Fitting a helical minibinder to an NTF2 family protein

A surface that mixes acidic, polar and greasy side chains poses an awkward problem: a binder must cover the greasy parts without stripping water from polar groups and leaving them unpaired. Here that surface belongs to a nuclear transport factor 2 family protein from Actinomycetes, and the binder has 76 residues. Binding was never measured; all structures and outcomes are computed.

Target: MVAGAAVLLAAAGCSSGEQEHAGHAHPAESASPVSTSAPVPVGSNAKLVTDFYTQAFVHRDVAGASQIYVAESYIQHNPQVPNGRAAFVDTMGPYVKDGVTFRIGRVVAEGDIVVVHAESIEKDGQRSAVADFFRVENGKIVEHWDVIQAIPADTANGNPMVPGTATSQAPGHR

Starting binder: SKERILEIIARLEREIKKLKKQLPRLQKQLAAAIAQGGPKGDIEAAALKLQIADAQMQINRASGMVKGQKKELAKQ

Predicted complex (target, then binder):
């Protein structure tokens, strides 16, 4: 049985009061709007993680990016990847070089946590929606978690699972 | 090292084998849910379709990692 992250919806009965924006009081407004503009300040945790992610996964240089941005003692929570910068490079470097690619949809940050919402694309064209959580400490990435979901060929709503990406399975594996 | 590469491959291949064994069981359950139909069958079928897609995705990822590791092993 797949261990899903069961999130119990609390009855958030709209309490009286002046908080008309209680429904959007949360993560959407805590980060710069990433909809259409350059959303992150220079030197921010969001920029650091975006630069890492772009070099490692978009430009396919996991080893180089990791040497620059990732702490040696990197704590890993993905069950397929061991702890440590070296193990991350050893596991992911060959995988990325062999053909998996990533496309960033959105980056959000709060405190020392940055989340990259991205699409991964396997060499054969299979797509997944990924949420990568990074903790930044002293200018280095020190910890990572992720959630990964397969992107199906059809959806009930026709909307992309990752902002700015295709709404259906790309036809490109032929 | 070579020993570490082989350990990574062995772990990933064991996971792939487990997932490949699981897929036909899920597909049989999906066929049964579709045949039942109705609101209960439809809910069950939707959940099983997601489980099948997840299993296939995990196989794809693990297989890609094995392929990358085998290329690394060939370099020593």
């Amino acid at each position: 049985m797949v261990a899903g992250a069961a999130v119990l919806l609390a009855a958030a009965g709209c309490s009286s009061g002046e908080q008309e924006h209680a429904g959007h009081a949360h993560p959407a407004e805590s980060a710069s709007p990433v909809s259409t503009s350059a959303p992150v300040p220079v030197g921010s945790n969001a920029k650091l993680v975006t630069d890492f992610y772009t070099q490692a996964f978009v430009h396919r240089d996991v080893a180089g990016a990791s040497q620059i941005y990732v702490a040696e003692s990197y704590i890993q929570h993905n069950p397929q990847v061991p702890n440590g910068r070296a193990a991350f490079v050893d596991t992911m470097g060959p995988y990325v070089k062999d053909g998996v690619t990533f496309r960033i949809g959105r980056v959000v940050a709060e405190g020392d946590i940055v989340v990259v919402h991205a699409e991964s694309i396997e060499k054969d064209g299979q797509r997944s929606a990924v949420a990568d959580f990074f903790r930044v400490e002293n200018g280095k990435i020190v910890e990572h978690w992720d959630v990964i979901q397969a992107i199906p060929a059809d959806t009930a709503n026709g909307n992309p699972m990752v902002p700015g990406t295709a709404t259906s399975q790309a036809p490109g594996h032929r | 090292s070579k020993e570490r590469i082989l350990e990574i491959i062995a772990r990933l291949e064991r996971e792939i084998k487990k997932l490949k064994k699981q897929l036909p069981r899920l597909q049989k359950q999906l066929a049964a849910a579709i045949a039942q139909g109705g609101p209960k069958g439809d809910i069950e079928a939707a959940a099983l379709k997601l489980q099948i897609a997840d299993a296939q995705m995990q196989i794809n990822r693990a297989s890609g990692m094995v392929k990358g590791q085998k290329k690394e092993l060939a370099k020593q």

Each variant is made from the current lead, initially the starting binder, and its edits are kept only if it ranks higher.

Q: Does the R61N variant gain or lose affinity?

A: It loses predicted affinity. On the binder's second helix, R61 hydrogen-bonds to target Q80 and rests against I148. Asparagine may lack the reach, though the variant cannot be placed reliably.

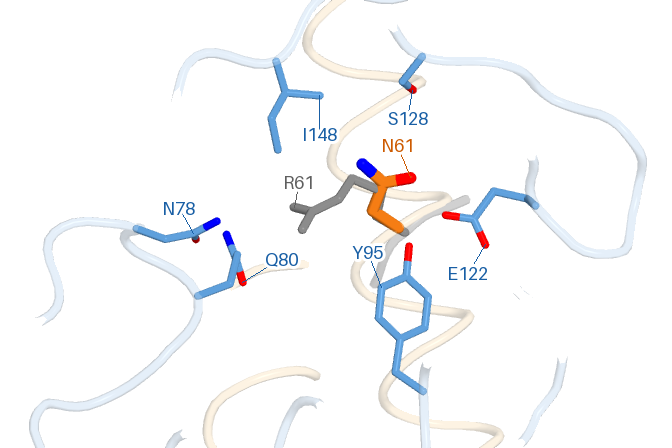
R61N, with the old side chain gray, the new one orange, and target residues including Q80 and I148 blue. In every panel, a dashed line is a polar contact in that particular model; the discussion ignores those that don't recur across predictions.

Q: Would R4E with K71E be a step backward?

A: Yes, predicted binding worsens. Binder R4, on the first helix, grazes target D90, while K71 forms a salt bridge with target D98. Both edits put acid near acid, so repulsion is plausible, but the new pose is uncertain.

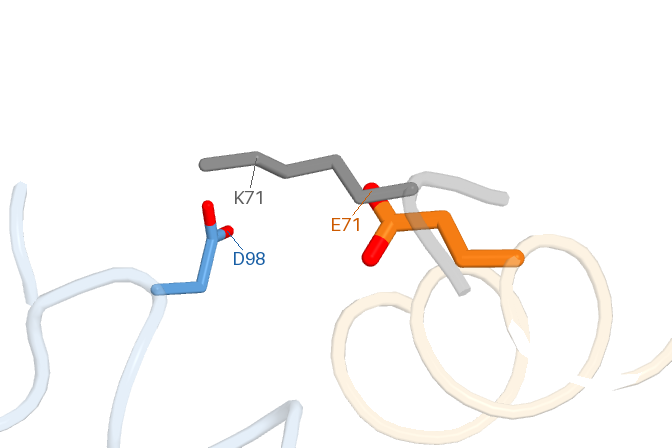
K71E beside target D98.

Q: Is R11N with K71R harmful or helpful?

A: Neither, the prediction suggests. Binder position 11 has no lasting contact before or after, and arginine at 71 preserves the salt bridge to target D98.

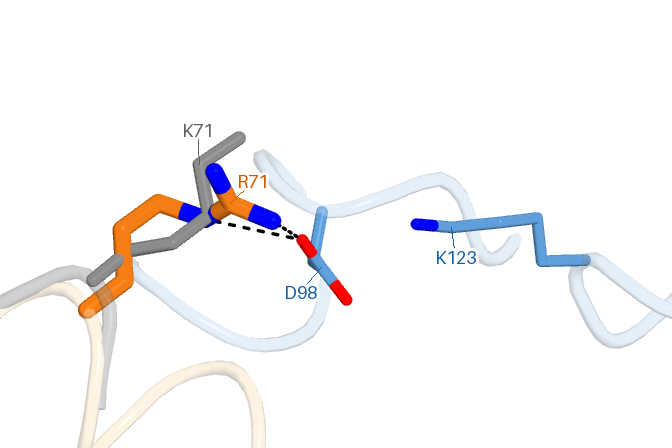
K71R with target D98 and K123.

Q: Does the variant with R4P and M65L bind less or more avidly than the current lead?

A: Less avidly, as modelled. Proline can disturb a helix, and leucine may not copy the fit of binder M65 against target Y95. No dependable pose emerges, and either edit could be responsible.

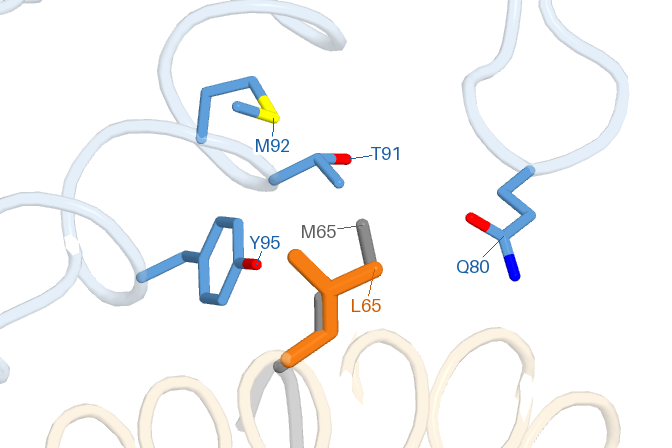
M65L near target T91, M92 and Y95.

Q: Does pairing K71N with E72I raise or lower affinity?

A: Neither; predicted affinity is about unchanged. Binder K71 pairs with target D98, and E72 lies against target P94. The new contacts are unclear, but removing the charge at 71 suggests its salt bridge is dispensable in this setting.

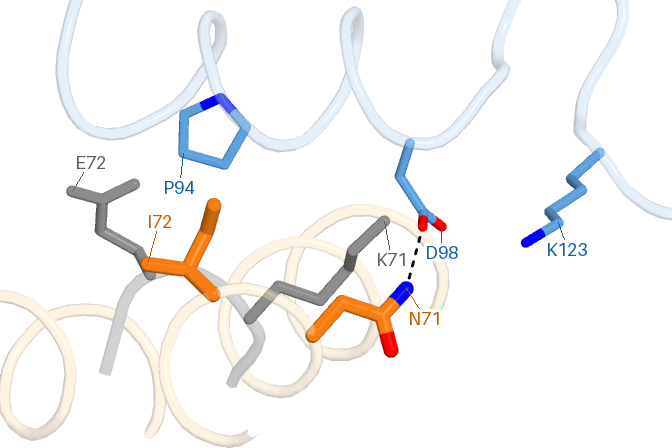
K71N and E72I with target P94, D98 and K123.

Q: Would E15H with R61L set the binder back?

A: No, in the prediction it is more like standing still. Both original residues hydrogen-bond to target Q80, which leucine's side chain cannot do. The variant's placement is uncertain, and the contacts do not explain the tolerance.

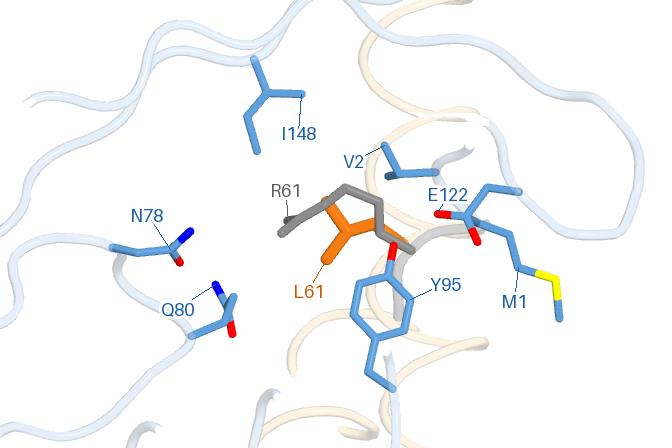
R61L near target Q80, Y95 and I148.

Q: Does A53D hurt or help?

A: Neither, by the computed result. Binder A53 only brushes target A150, and aspartate stays peripheral, skimming A150 and P152. New packing elsewhere, of binder L12 on target Q80 and binder M57 on target Q126, brings no evident benefit.

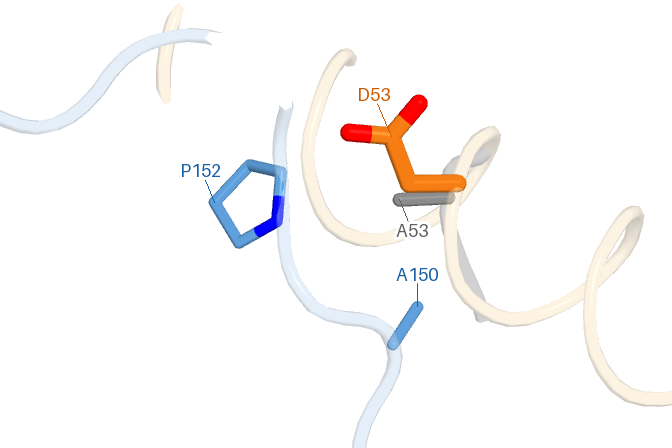
A53D beside target A150 and P152.

Q: Does the R4K variant bind less or more avidly?

A: More avidly, it is predicted, and it becomes the current lead. Where arginine hardly meets target A87 and D90, lysine makes a salt bridge with D90 as the binder shifts. Both are positive, so geometry probably makes the difference.

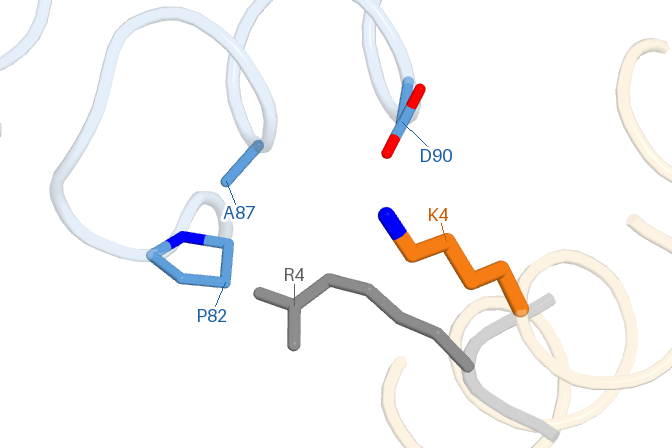
R4K with target P82, A87 and D90.

Q: Does the binder gain or lose affinity with Q58F and A62Y?

A: It gains a great deal of predicted affinity, and both edits carry forward. In the previous lead, these second-helix positions only skim target Q80. Now F58 presses against target I148 and Y62 against Q80. The pose adjusts: binder D54 gains a hydrogen bond to the backbone of target A150, while binder R11 leaves target P82. The rings probably fill underused space, though neither can be credited alone.

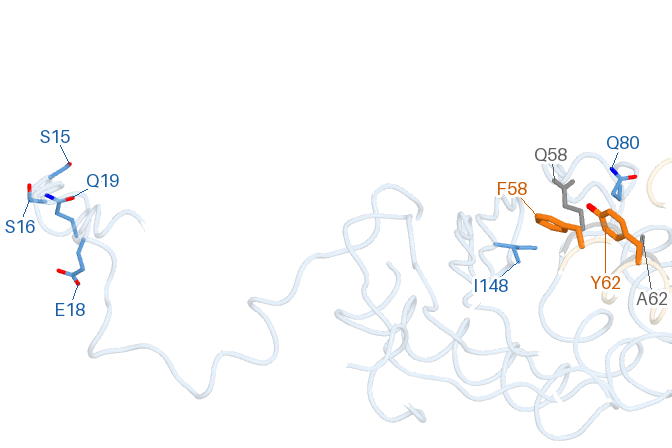
Q58F and A62Y with target Q80 and I148.

Q: Would N60T with M65V be a step backward?

A: Yes, modelled binding worsens sharply. Binder position 60 trades its hydrogen bond to target D124 for one to Q126, while V65 still touches target Y95. The binder moves, and its Q69 loses hold of target T91 and P94. Both new residues branch close to the backbone, which may suit this helix poorly.

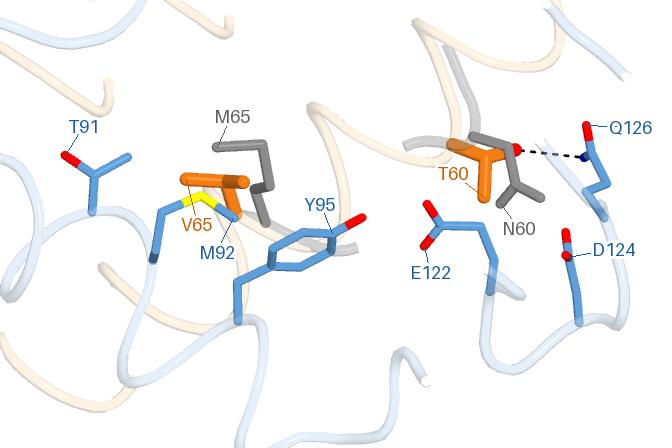
N60T and M65V with target Y95, D124 and Q126.

Q: Is R61I with M65F harmful or helpful?

A: Very harmful, according to the prediction. Isoleucine gives up the hydrogen bond from binder R61 to target S120 and scarcely reaches I148. F65 spreads across target T91, M92 and Y95, but the pose changes and binder I8, R11 and E15 lose their packing. Extra local contact apparently cannot cover those losses.

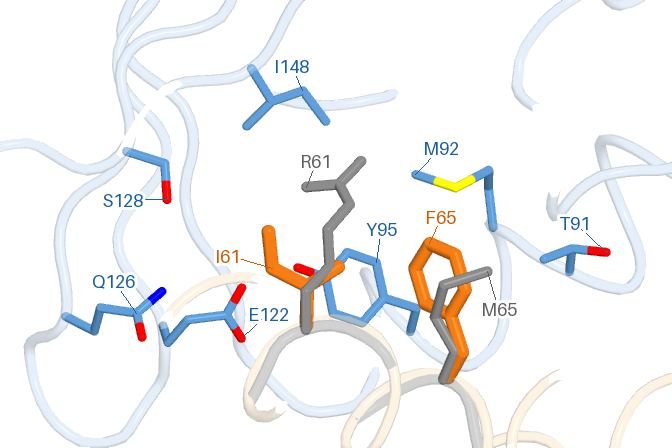
R61I and M65F near target M92, Y95 and I148, with the old binder overlaid on the new pose.

Q: Does the Q69H variant hold the target less or more avidly?

A: Far less avidly, as computed. Binder Q69 hydrogen-bonds to the backbone of target D90 and T91. Histidine keeps the T91 bond and the contact with P94 but loses the D90 bond, and binder R11 slips off target Q80. A flexible amide seems to fit this backbone better than a ring.

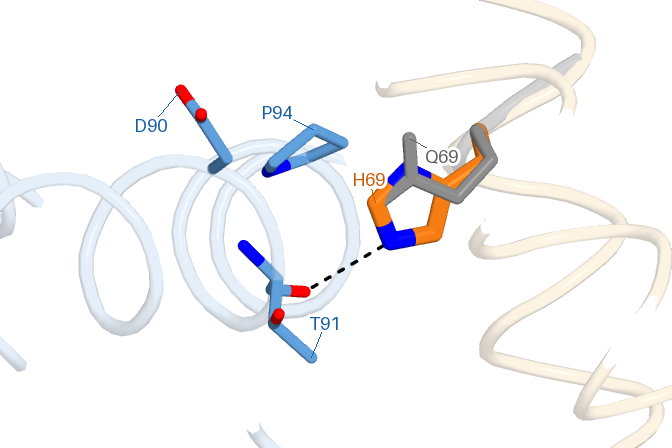
Q69H with target D90, T91 and P94.

Q: Is affinity gained or lost with N60Q and K71Y?

A: Much is lost in the prediction. Binder Q60 touches target D124 without the former hydrogen bond, and Y71 cannot form a salt bridge with target D98. Binder K67 takes over that bridge, but the shifted pose also breaks the bond from R61 to target S120. Either edit may contribute.

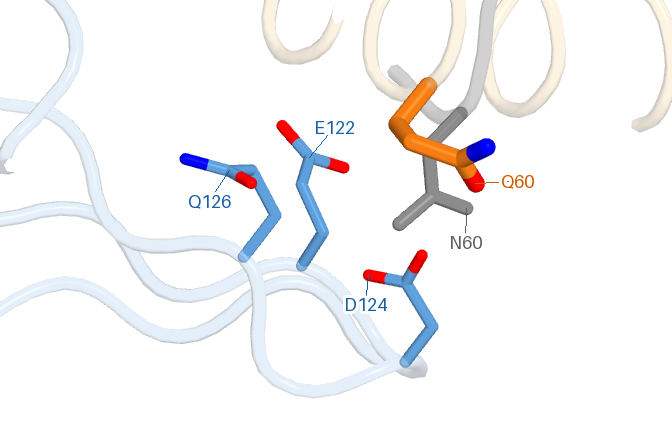
N60Q with target E122, D124 and Q126.

Q: Would G64N with K67E be a step backward?

A: No, a predicted step forward, and both edits join the current lead. Glycine offers little contact, whereas N64 lies against target Y95 and hydrogen-bonds to E122. Binder R61 swaps packing on target I148 for a hydrogen bond to Y95. Position 67 stays at the fringe of target D98, so the visible changes center on 64, although the edits are not tested separately.

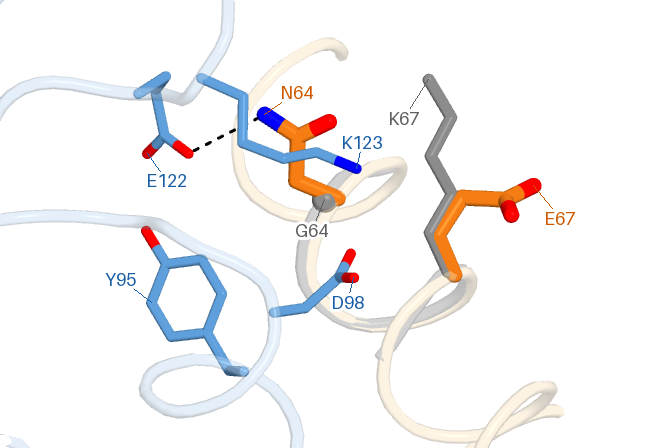
G64N and K67E with target Y95, D98 and E122.

Q: Is N60Y with Q69R harmful or helpful?

A: Very harmful, as modelled. Y60 leans on target D124 and Q126 but loses the D124 hydrogen bond. R69 bonds to target T91 without reproducing glutamine's backbone bonds, and binder I8 leaves target D90 and T91. Added bulk seems a poor substitute for well-placed amides.

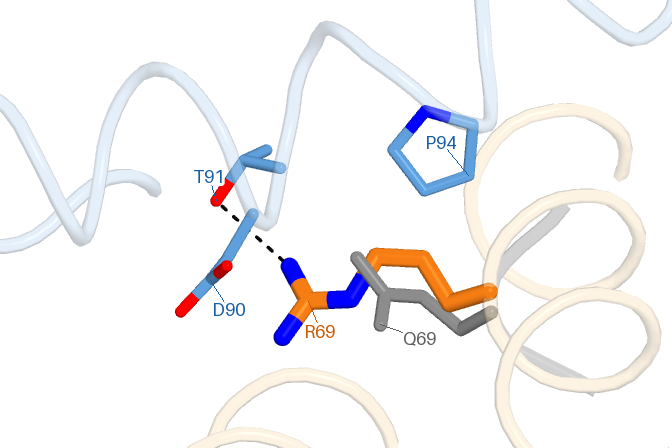
Q69R with target D90, T91 and P94, with the old binder overlaid on the new pose.

The best design carries R4K, Q58F, A62Y, G64N and K67E. It ranks far above the start, with a confidently predicted interface.

Final binder: SKEKILEIIARLEREIKKLKKQLPRLQKQLAAAIAQGGPKGDIEAAALKLQIADAQMFINRYSNMVEGQKKELAKQ

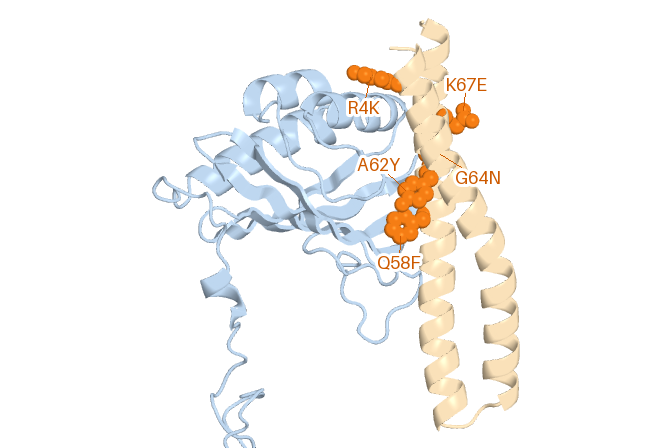
The final complex, target pale blue and binder pale orange, with side chains that differ from the start as orange spheres.

The predictions favor an interface carried mainly by the binder's second helix. For packing, they favor aromatic rings at 58 and 62 against target I148 and Q80, methionine at 57 along target I148 to A150, and methionine at 65 on target Y95. On the first helix, I8, R11 and E15 add support, and lysine is preferred at 4, although its salt bridge is not among the final contacts.

Around that packing, they favor precise polar partners: binder N60 for target D124, R61 for target Y95, S120 and E122, N64 for target E122, and D54 and Q69 for the target backbone. A positive residue at 71 suits target D98, though an early variant manages without it. The predictions argue against histidine at 69 and, less directly because those edits come in pairs, against acid or proline at 4 and replacing N60 or M65. Above all, they discourage trading a well-placed hydrogen bond for extra bulk.